Ranking antibody variants against a HicA family toxin

The surface this antibody covers is a largely helical patch of a bacterial HicA family toxin, part of a type II toxin-antitoxin system. A phenylalanine and several leucines form a hydrophobic area, bordered by basic side chains and by loops near both ends of the toxin.

Target sequence: MTEINKLLFRILRGASDNNIPFDGICHLLRKLGFQERVRGSHYIFTKEGAVEILNLQPKEGNAKVYQVKQVCQIILKYHLGDQDE

Starting antibody Fv, heavy and light variable domains: VH: EVQLVESGAEVKKPGSSVKVSCKASGDGFSRAVISWVRQAPGQGLEWMGGIIANSGYTNYAQKFQGRVTITADESTSTAYMELSSLRSEDTAVYYCARDIEGLDGVSEDAFAFAVWGQGTTVTVSS VL: QSALTQPASVSGSLGQSVTISCTGSSSDLGDDNYVSWYQQHPGKAPNLMIYDSNRASGVSNRFSGSKSGNTASLTISGLQAEDEADYYCSSNRGILRSVFGGGTKLTVL

Predicted structure:
Amino acid sequence: MTEINKLLFRILRGASDNNIPFDGICHLLRKLGFQERVRGSHYIFTKEGAVEILNLQPKEGNAKVYQVKQVCQIILKYHLGDQDE
Amino acid sequence: EVQLVESGAEVKKPGSSVKVSCKASGDGFSRAVISWVRQAPGQGLEWMGGIIANSGYTNYAQKFQGRVTITADESTSTAYMELSSLRSEDTAVYYCARDIEGLDGVSEDAFAFAVWGQGTTVTVSS
Amino acid sequence: QSALTQPASVSGSLGQSVTISCTGSSSDLGDDNYVSWYQQHPGKAPNLMIYDSNRASGVSNRFSGSKSGNTASLTISGLQAEDEADYYCSSNRGILRSVFGGGTKLTVL
């Protein structure tokens, strides 16, 4: 399983939500087709076809727990986990 | 110790549907992956699909897409597989299986079918 | 759909070693794919033997697994009568997407 798919799997199982690396979740979102804009310490993610706007901010190198849950819900809502190769 | 107990054998007519249950005992159902694997008489194992119990995330083998629905109920620690538009070639033993995560503790990277139900025989006959 | 290819049957004598192969595409058996092996006796559910080249709990050290390129191998040393069974390889591809090999019947002579 690729590193991206390992992280996606952790997020989808709700495993270790307080230990999700911030750089990792940003990389995942870019791979899922989100556009990233950086404003200070805030990382803004948008995707064509998705109404939600993700506003992420690191906490000690990790994503915040509520942000991980928001990302999980968007992945489920738009079926972004079905990335075939 | 985790165990999986499936519902009893079923005899179905072509064109009908079947819903098989898989009840898990022990801890960890919420984060578990429950998969469904079937085996026709004299044939090999065939993966049908799976579900992450807490999030409800599902994936299905292409062959079954549109005919199979896998669900999970955390309150009863039970997964379900429903197969519709049954044909005689759907006659098989249907297994549920739980992944190795949390049972071995070795690696979050590993994926394997660690615990299996006893199998449910579904016979489709006209 | 890509399938994992196994020999239909293999045989070996008591005390010998046998190797069962499992071959697939780079999508199914490449470097990012984990492989597991299952033993199935007649009338019984499959039983996990090997995952990611590790033995499952309670599995004899006579069983070992390896992968190189797009080929995974299960090796059984010191063959015993109870090793006579069907053996399946399985791989995962992405999230919750798995495939099984066609199975190999092992006959112990």
């Amino acid at each position: 399983m690729t590193e991206i798919n390992k992280l996606l799997f952790r997020i989808l199982r709700g495993a270790s939500d307080n230990n999700i690396p911030f750089d990792g979740i940003c990389h995942l979102l870019r791979k899922l087709g989100f556009q990233e804009r950086v404003r200070g310490s805030h990382y803004i993610f948008t995707k064509e076809g998705a109404v939600e706007i993700l506003n992420l901010q690191p906490k000690e190198g990790n994503a915040k727990v509520y942000q991980v849950k928001q990302v999980c819900q968007i992945i489920l809502k738009y079926h972004l986990g079905d990335q075939d190769e | 110790e985790v165990q999986l107990v499936e519902s009893g054998a079923e005899v179905k007519k072509p064109g009908s549907s079947v819903k098989v249950s898989c009840k898990a005992s022990g801890d960890g159902f919420s984060r578990a992956v429950i998969s469904w694997v079937r085996q026709a008489p004299g044939q090999g194992l065939e993966w049908m699909g799976g579900i992450i119990a807490n999030s409800g995330y599902t994936n299905y083998a292409q062959k079954f897409q549109g005919r199979v629905t896998i669900t999970a109920d955390e309150s009863t620690s039970t997964a379900y597989m429903e197969l519709s538009s049954l044909r005689s070639e759907d006659t098989a033993v249907y297994y549920c299986a739980r992944d190795i995560e949390g049972l071995d503790g070795v690696s979050e990277d590993a994926f394997a079918f660690a615990v299996w139900g006893q199998g449910t025989t579904v016979t489709v006959s006209s | 759909q890509s399938a994992l290819t196994q020999p239909a049957s293999v045989s070996g004598s008591l005390g010998q070693s046998v190797t069962i192969s499992c071959t697939g595409s780079s999508s199914d058996l490449g470097d990012d794919n984990y492989v597991s092996w299952y033993q199935q006796h007649p009338g019984k559910a499959p039983n996990l033997m090997i995952y990611d080249s590790n033995r499952a709990s309670g599995v004899s050290n006579r069983f070992s697994g390896s992968k190189s390129g797009n080929t995974a191998s299960l090796t059984i040393s010191g063959l015993q009568a109870e090793d006579e069974a069907d053996y399946y390889c399985s791989s995962n591809r992405g999230i919750l997407r798995s495939v099984f090999g066609g199975g190999t019947k092992l006959t112990v002579l």

All structures and binding effects here are computed predictions, and none has been measured. Numbering is sequential along each chain. Antibody residues are labelled heavy-chain or light-chain, and each trial is compared with the incumbent, the best design so far.

1. The edit is N to L at light-chain position 33, in CDR-L1, where asparagine only grazes target M1. Once leucine is introduced, the antibody is predicted to become neither a tighter nor a weaker binder. Leucine does rest against M1, but this extra hydrophobic contact seems to be worth little. The starting design remains the incumbent.

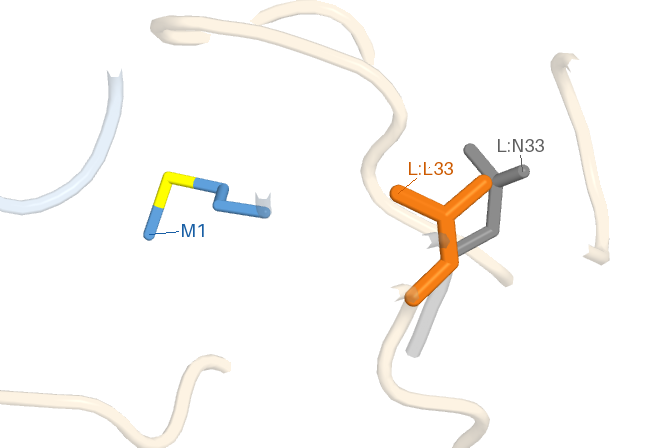
N to L at light-chain position 33 beside target M1, with the old side chain gray, the new one orange and target residues blue. In every panel, a dashed line is a polar contact in that particular model; the discussion ignores those that don't recur across predictions.

2. The edit is V to I at heavy-chain position 33, in CDR-H1, where valine lies against target F9. Put simply, isoleucine makes the modelled antibody stick less tightly, and it is dropped. It reaches target F9 and R13, but heavy-chain I52 loses F9, and light-chain contacts with target N5 and K6 disappear. The added bulk may crowd the interface.

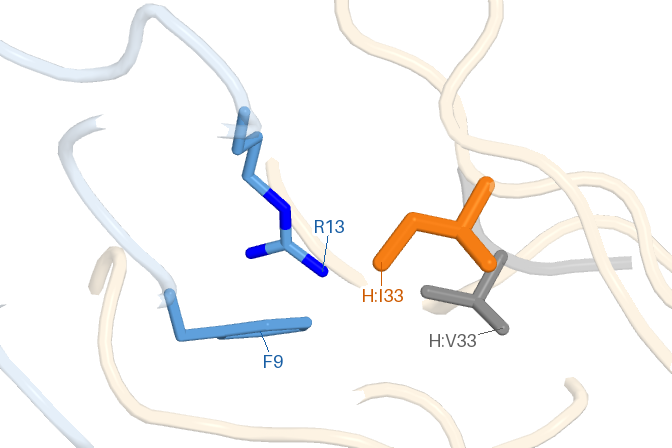
V to I at heavy-chain position 33, with target F9 and R13.

3. The edit is D to E at heavy-chain position 109, in CDR-H3, where aspartate touches target K6. From what the model says, this likely has no effect on binding. Glutamate keeps the charge and the contact, suggesting that either length fits. The incumbent stays.

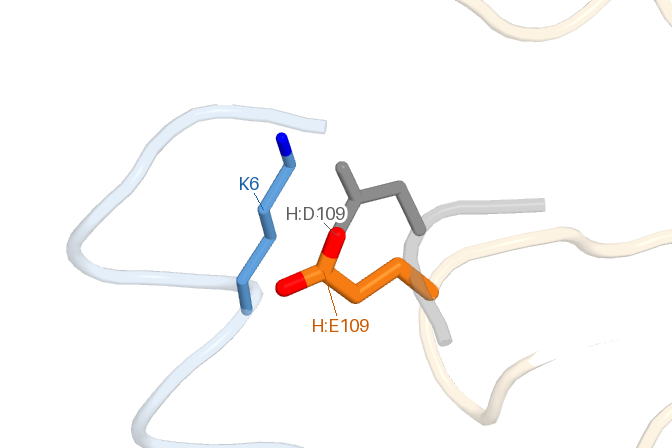
D to E at heavy-chain position 109, with target K6.

4. The edit is D to E at heavy-chain position 99, in CDR-H3, where aspartate forms a salt bridge with target R13. It probably makes no difference to predicted binding and is not kept. Glutamate finds no lasting contact with the target, so this salt bridge appears dispensable.

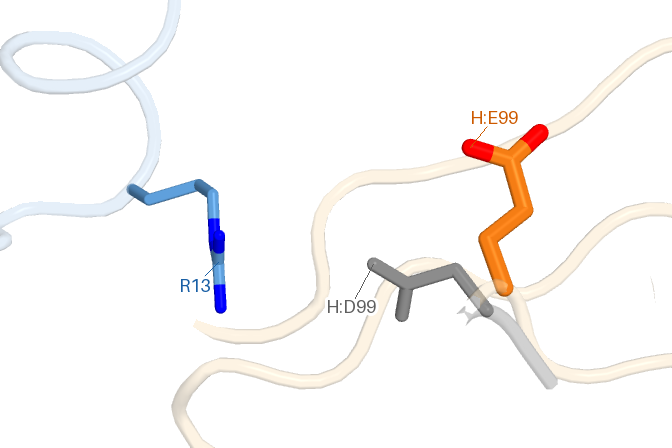
D to E at heavy-chain position 99, with target R13.

5. The edit is I to H at light-chain position 95, in CDR-L3, where isoleucine nestles against target N5, L8 and F9. Once histidine is introduced, the antibody becomes a weaker predicted binder, so isoleucine stays. The modelled complex is too uncertain for contacts to be read, though a polar ring plausibly suits this hydrophobic stretch of helix poorly.

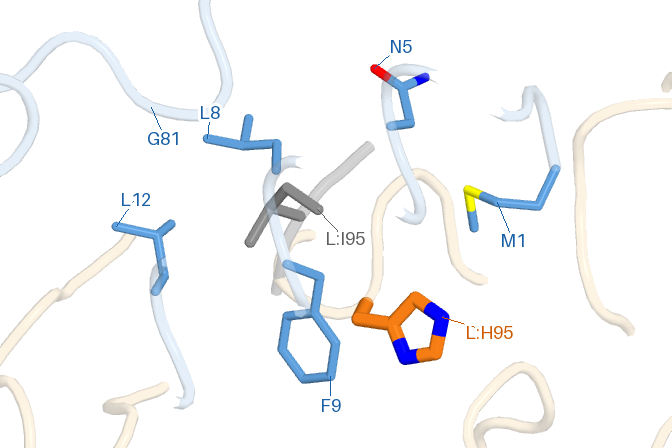
I to H at light-chain position 95, with target M1, N5, L8, F9, L12 and G81.

6. The edit is F to Y at heavy-chain position 111, in CDR-H3, where phenylalanine has no consistent target contact. The model says this probably improves binding, and the variant becomes the incumbent. Tyrosine settles against target F9, while heavy-chain E101 loses its salt bridge to target R13. Covering the aromatic ring may outweigh that loss.

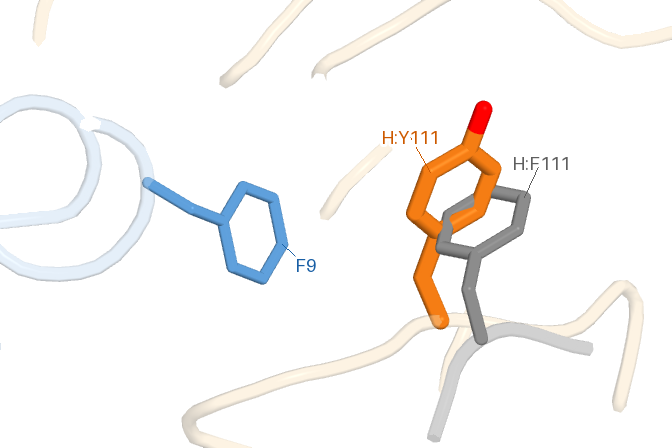
F to Y at heavy-chain position 111, with target F9.

7. The edit is Y to L at heavy-chain position 57, in CDR-H2, where tyrosine spans target L12 and L76. From what the model says, this likely diminishes binding greatly, and it is discarded. Leucine retains only L76, and heavy-chain S55 loses its hydrogen bond to the target L12 backbone. The broad ring may help hold this loop in place.

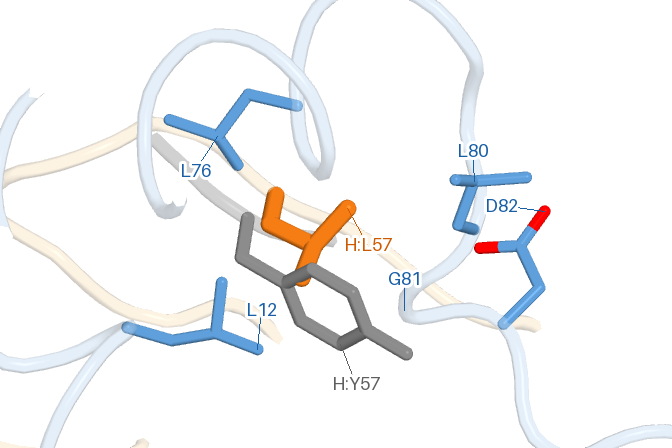
Y to L at heavy-chain position 57, with target L12, L76, L80, G81 and D82.

8. The edits are R to W at heavy-chain position 31, in CDR-H1, and G to K at light-chain position 94, in CDR-L3. Arginine touches target A15 and hydrogen-bonds through its backbone to target R13, while glycine brushes target M1 and N5. Together the edits probably impair predicted binding, and neither is kept. Tryptophan preserves both contacts and lysine adds a salt bridge to target D84, although heavy-chain D109 leaves target K6. These contacts do not clearly explain the decline.

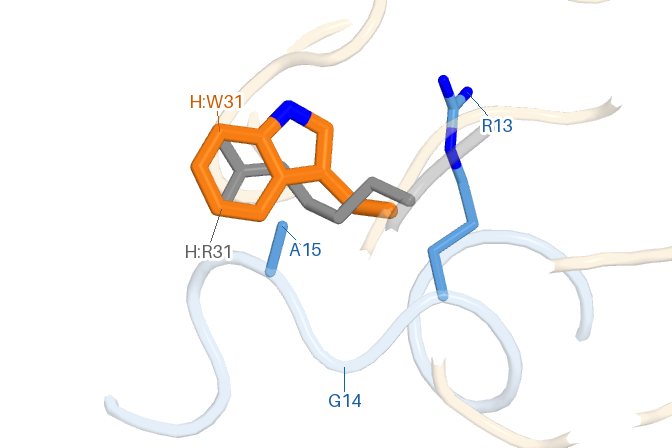
R to W at heavy-chain position 31, with target R13, G14 and A15.

9. The edits are Y to L at both heavy-chain positions 57 and 111. The first tyrosine covers target L12 and L76, and the second target F9. Once both leucines are introduced, the antibody is predicted to become a weaker binder, so the incumbent stands. The leucines keep these contacts, but the heavy-chain S55 hydrogen bond disappears again, which points toward position 57. The decline is milder than in trial 7, so position 111 may tolerate leucine.

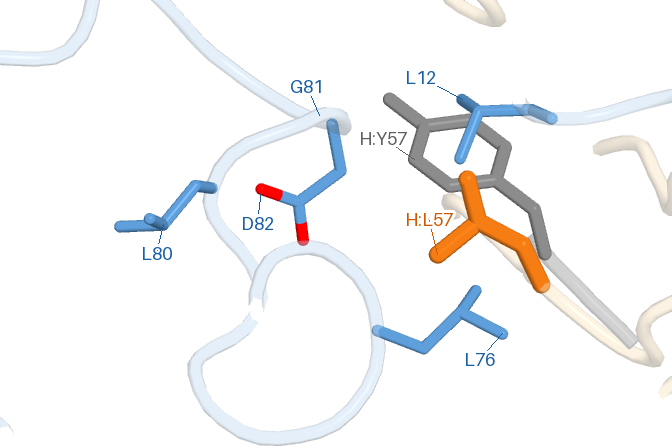
Y to L at heavy-chain position 57 in the paired variant, with target L12, L76, L80, G81 and D82.

10. The edits are N to D at heavy-chain position 54, in CDR-H2, and E to Y at heavy-chain position 101, in CDR-H3. Asparagine rests on target R13 and hydrogen-bonds to its backbone, while glutamate scarcely reaches R13. Put simply, the pair is expected to make the antibody stick more tightly, and both join the incumbent. Aspartate only skims target R13 and G14, whereas tyrosine meets target F9 and hydrogen-bonds to R13. Heavy-chain A110 also reaches F9, and the heavy-chain D99 salt bridge is lost. Fuller coverage of F9 may help, but neither edit can be credited alone.

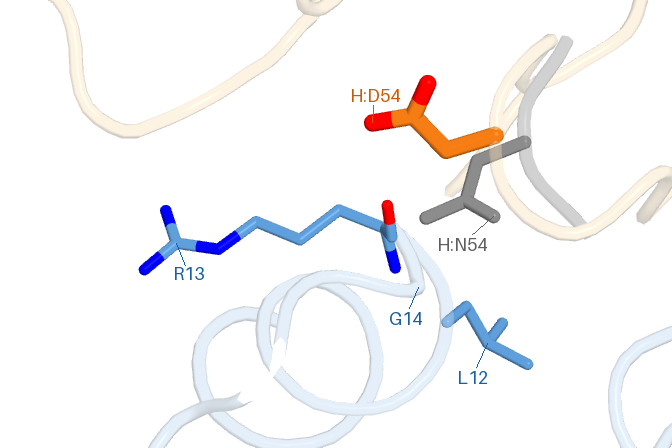
N to D at heavy-chain position 54, with target L12, R13 and G14.

11. The edit is S to M at heavy-chain position 55, in CDR-H2, where serine hydrogen-bonds to the target L12 backbone. From what the model says, this likely diminishes binding sharply, so serine stays. Methionine lacks the hydroxyl and leans on target L76 instead. The antibody shifts, and heavy-chain V33 and I52 lose target F9, suggesting little room for a long side chain.

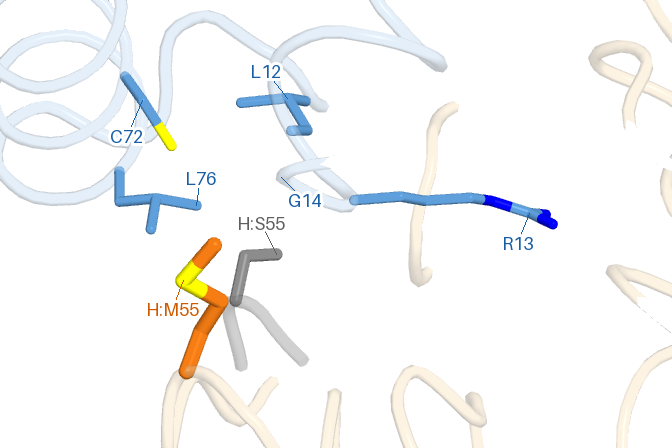
S to M at heavy-chain position 55, with target L12, R13, G14, C72 and L76.

12. The edits are S to F at heavy-chain position 55 and G to F at light-chain position 94. Serine holds the target L12 backbone, and glycine lightly touches target M1 and N5. The pair probably impairs predicted binding severely and is dropped. The heavy-chain ring meets target L76 and the light-chain ring target L8 and G81, while the antibody again changes position. The resemblance to trial 11 suggests crowding at position 55, though either edit could contribute.

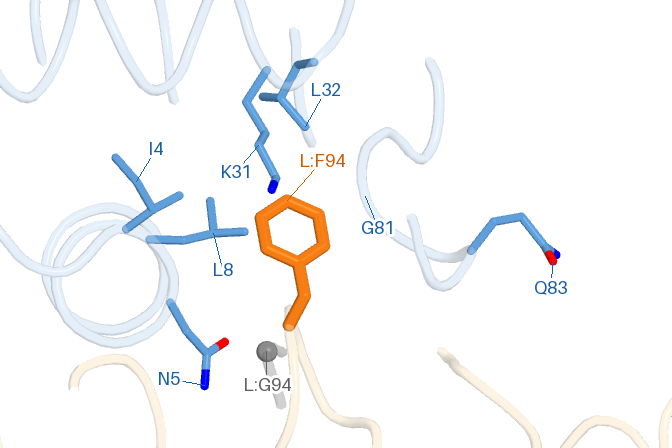
G to F at light-chain position 94, with the old binder overlaid on the new pose and target residues including N5, L8 and G81.

13. The edit is S to N at heavy-chain position 55, replacing the same partner of the target L12 backbone. Once asparagine is introduced, the antibody becomes a weaker binder in the model, and the incumbent holds. Asparagine keeps the hydrogen bond and touches target L76, but other contacts go, including heavy-chain I52 with target R13. Keeping the bond may soften the cost of a larger side chain.

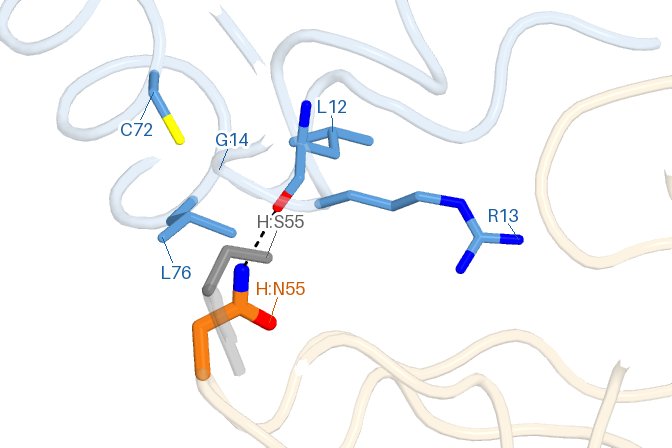
S to N at heavy-chain position 55, with target L12, R13, G14, C72 and L76.

14. The edit is N to L at light-chain position 92, in CDR-L3, where asparagine just reaches target M1. Put simply, leucine is predicted to make the antibody stick more tightly, and it is carried forward. It lies against M1, and heavy-chain R31 engages target R13 and A15, although heavy-chain Y101 loses its F9 contact and R13 hydrogen bond. Leucine suits methionine chemically, but similar contact brings no gain in trial 1, so the wider rearrangement may matter.

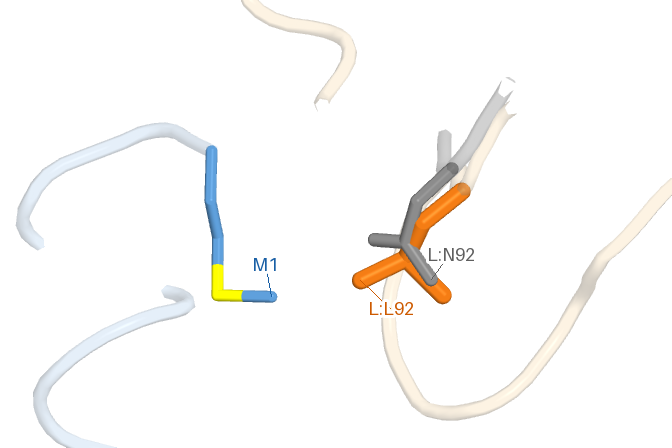
N to L at light-chain position 92, with target M1.

15. The edit is V to A at heavy-chain position 33, where valine sits against target F9. From what the model says, this likely enhances binding, and the variant becomes the incumbent. Alanine merely grazes target R13, and light-chain L92 loses its contact with target M1. However, heavy-chain Y57 gains a hydrogen bond to the target L80 backbone, and heavy-chain N59 gains one to target H79. Read with trial 2, this suggests that less bulk lets neighboring CDR-H2 settle better.

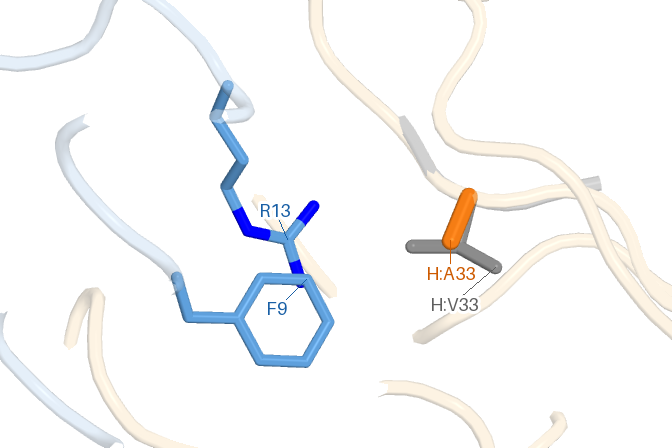
V to A at heavy-chain position 33, with target F9 and R13.

The best design overall is this last incumbent, which has a confidently modelled interface and is predicted to bind far better than the start. It carries heavy-chain A33, D54, Y101 and Y111, plus light-chain L92.

Final sequence: VH: EVQLVESGAEVKKPGSSVKVSCKASGDGFSRAAISWVRQAPGQGLEWMGGIIADSGYTNYAQKFQGRVTITADESTSTAYMELSSLRSEDTAVYYCARDIYGLDGVSEDAYAFAVWGQGTTVTVSS VL: QSALTQPASVSGSLGQSVTISCTGSSSDLGDDNYVSWYQQHPGKAPNLMIYDSNRASGVSNRFSGSKSGNTASLTISGLQAEDEADYYCSSLRGILRSVFGGGTKLTVL

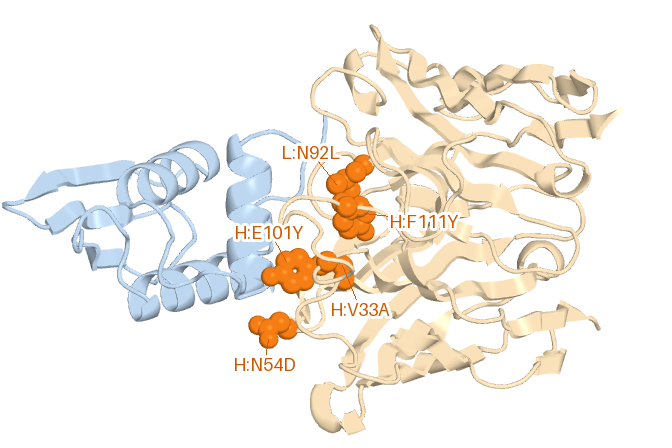
The final complex, with the target pale blue, the antibody pale orange and side chains that differ from the start as orange spheres.

The predictions favor a binder that covers target F9 and the nearby leucines with hydrophobic or aromatic side chains, here heavy-chain I52, Y57 and Y111 and light-chain I95 and L96. They also favor small residues beside these contacts: alanine at heavy-chain position 33, and serine at heavy-chain position 55 to bond with the target L12 backbone. Light-chain L92 is preferred, as is the pair of heavy-chain D54 and Y101 beside target R13.

Around this core, heavy-chain D99 pairs with target R13, heavy-chain E108 and D109 with target R10, and light-chain R97 with target D82, though salt bridges alone are a poor guide to the ranking. The predictions argue against enlarging heavy-chain positions 33 or 55, replacing heavy-chain Y57 with leucine, or putting histidine at light-chain position 95.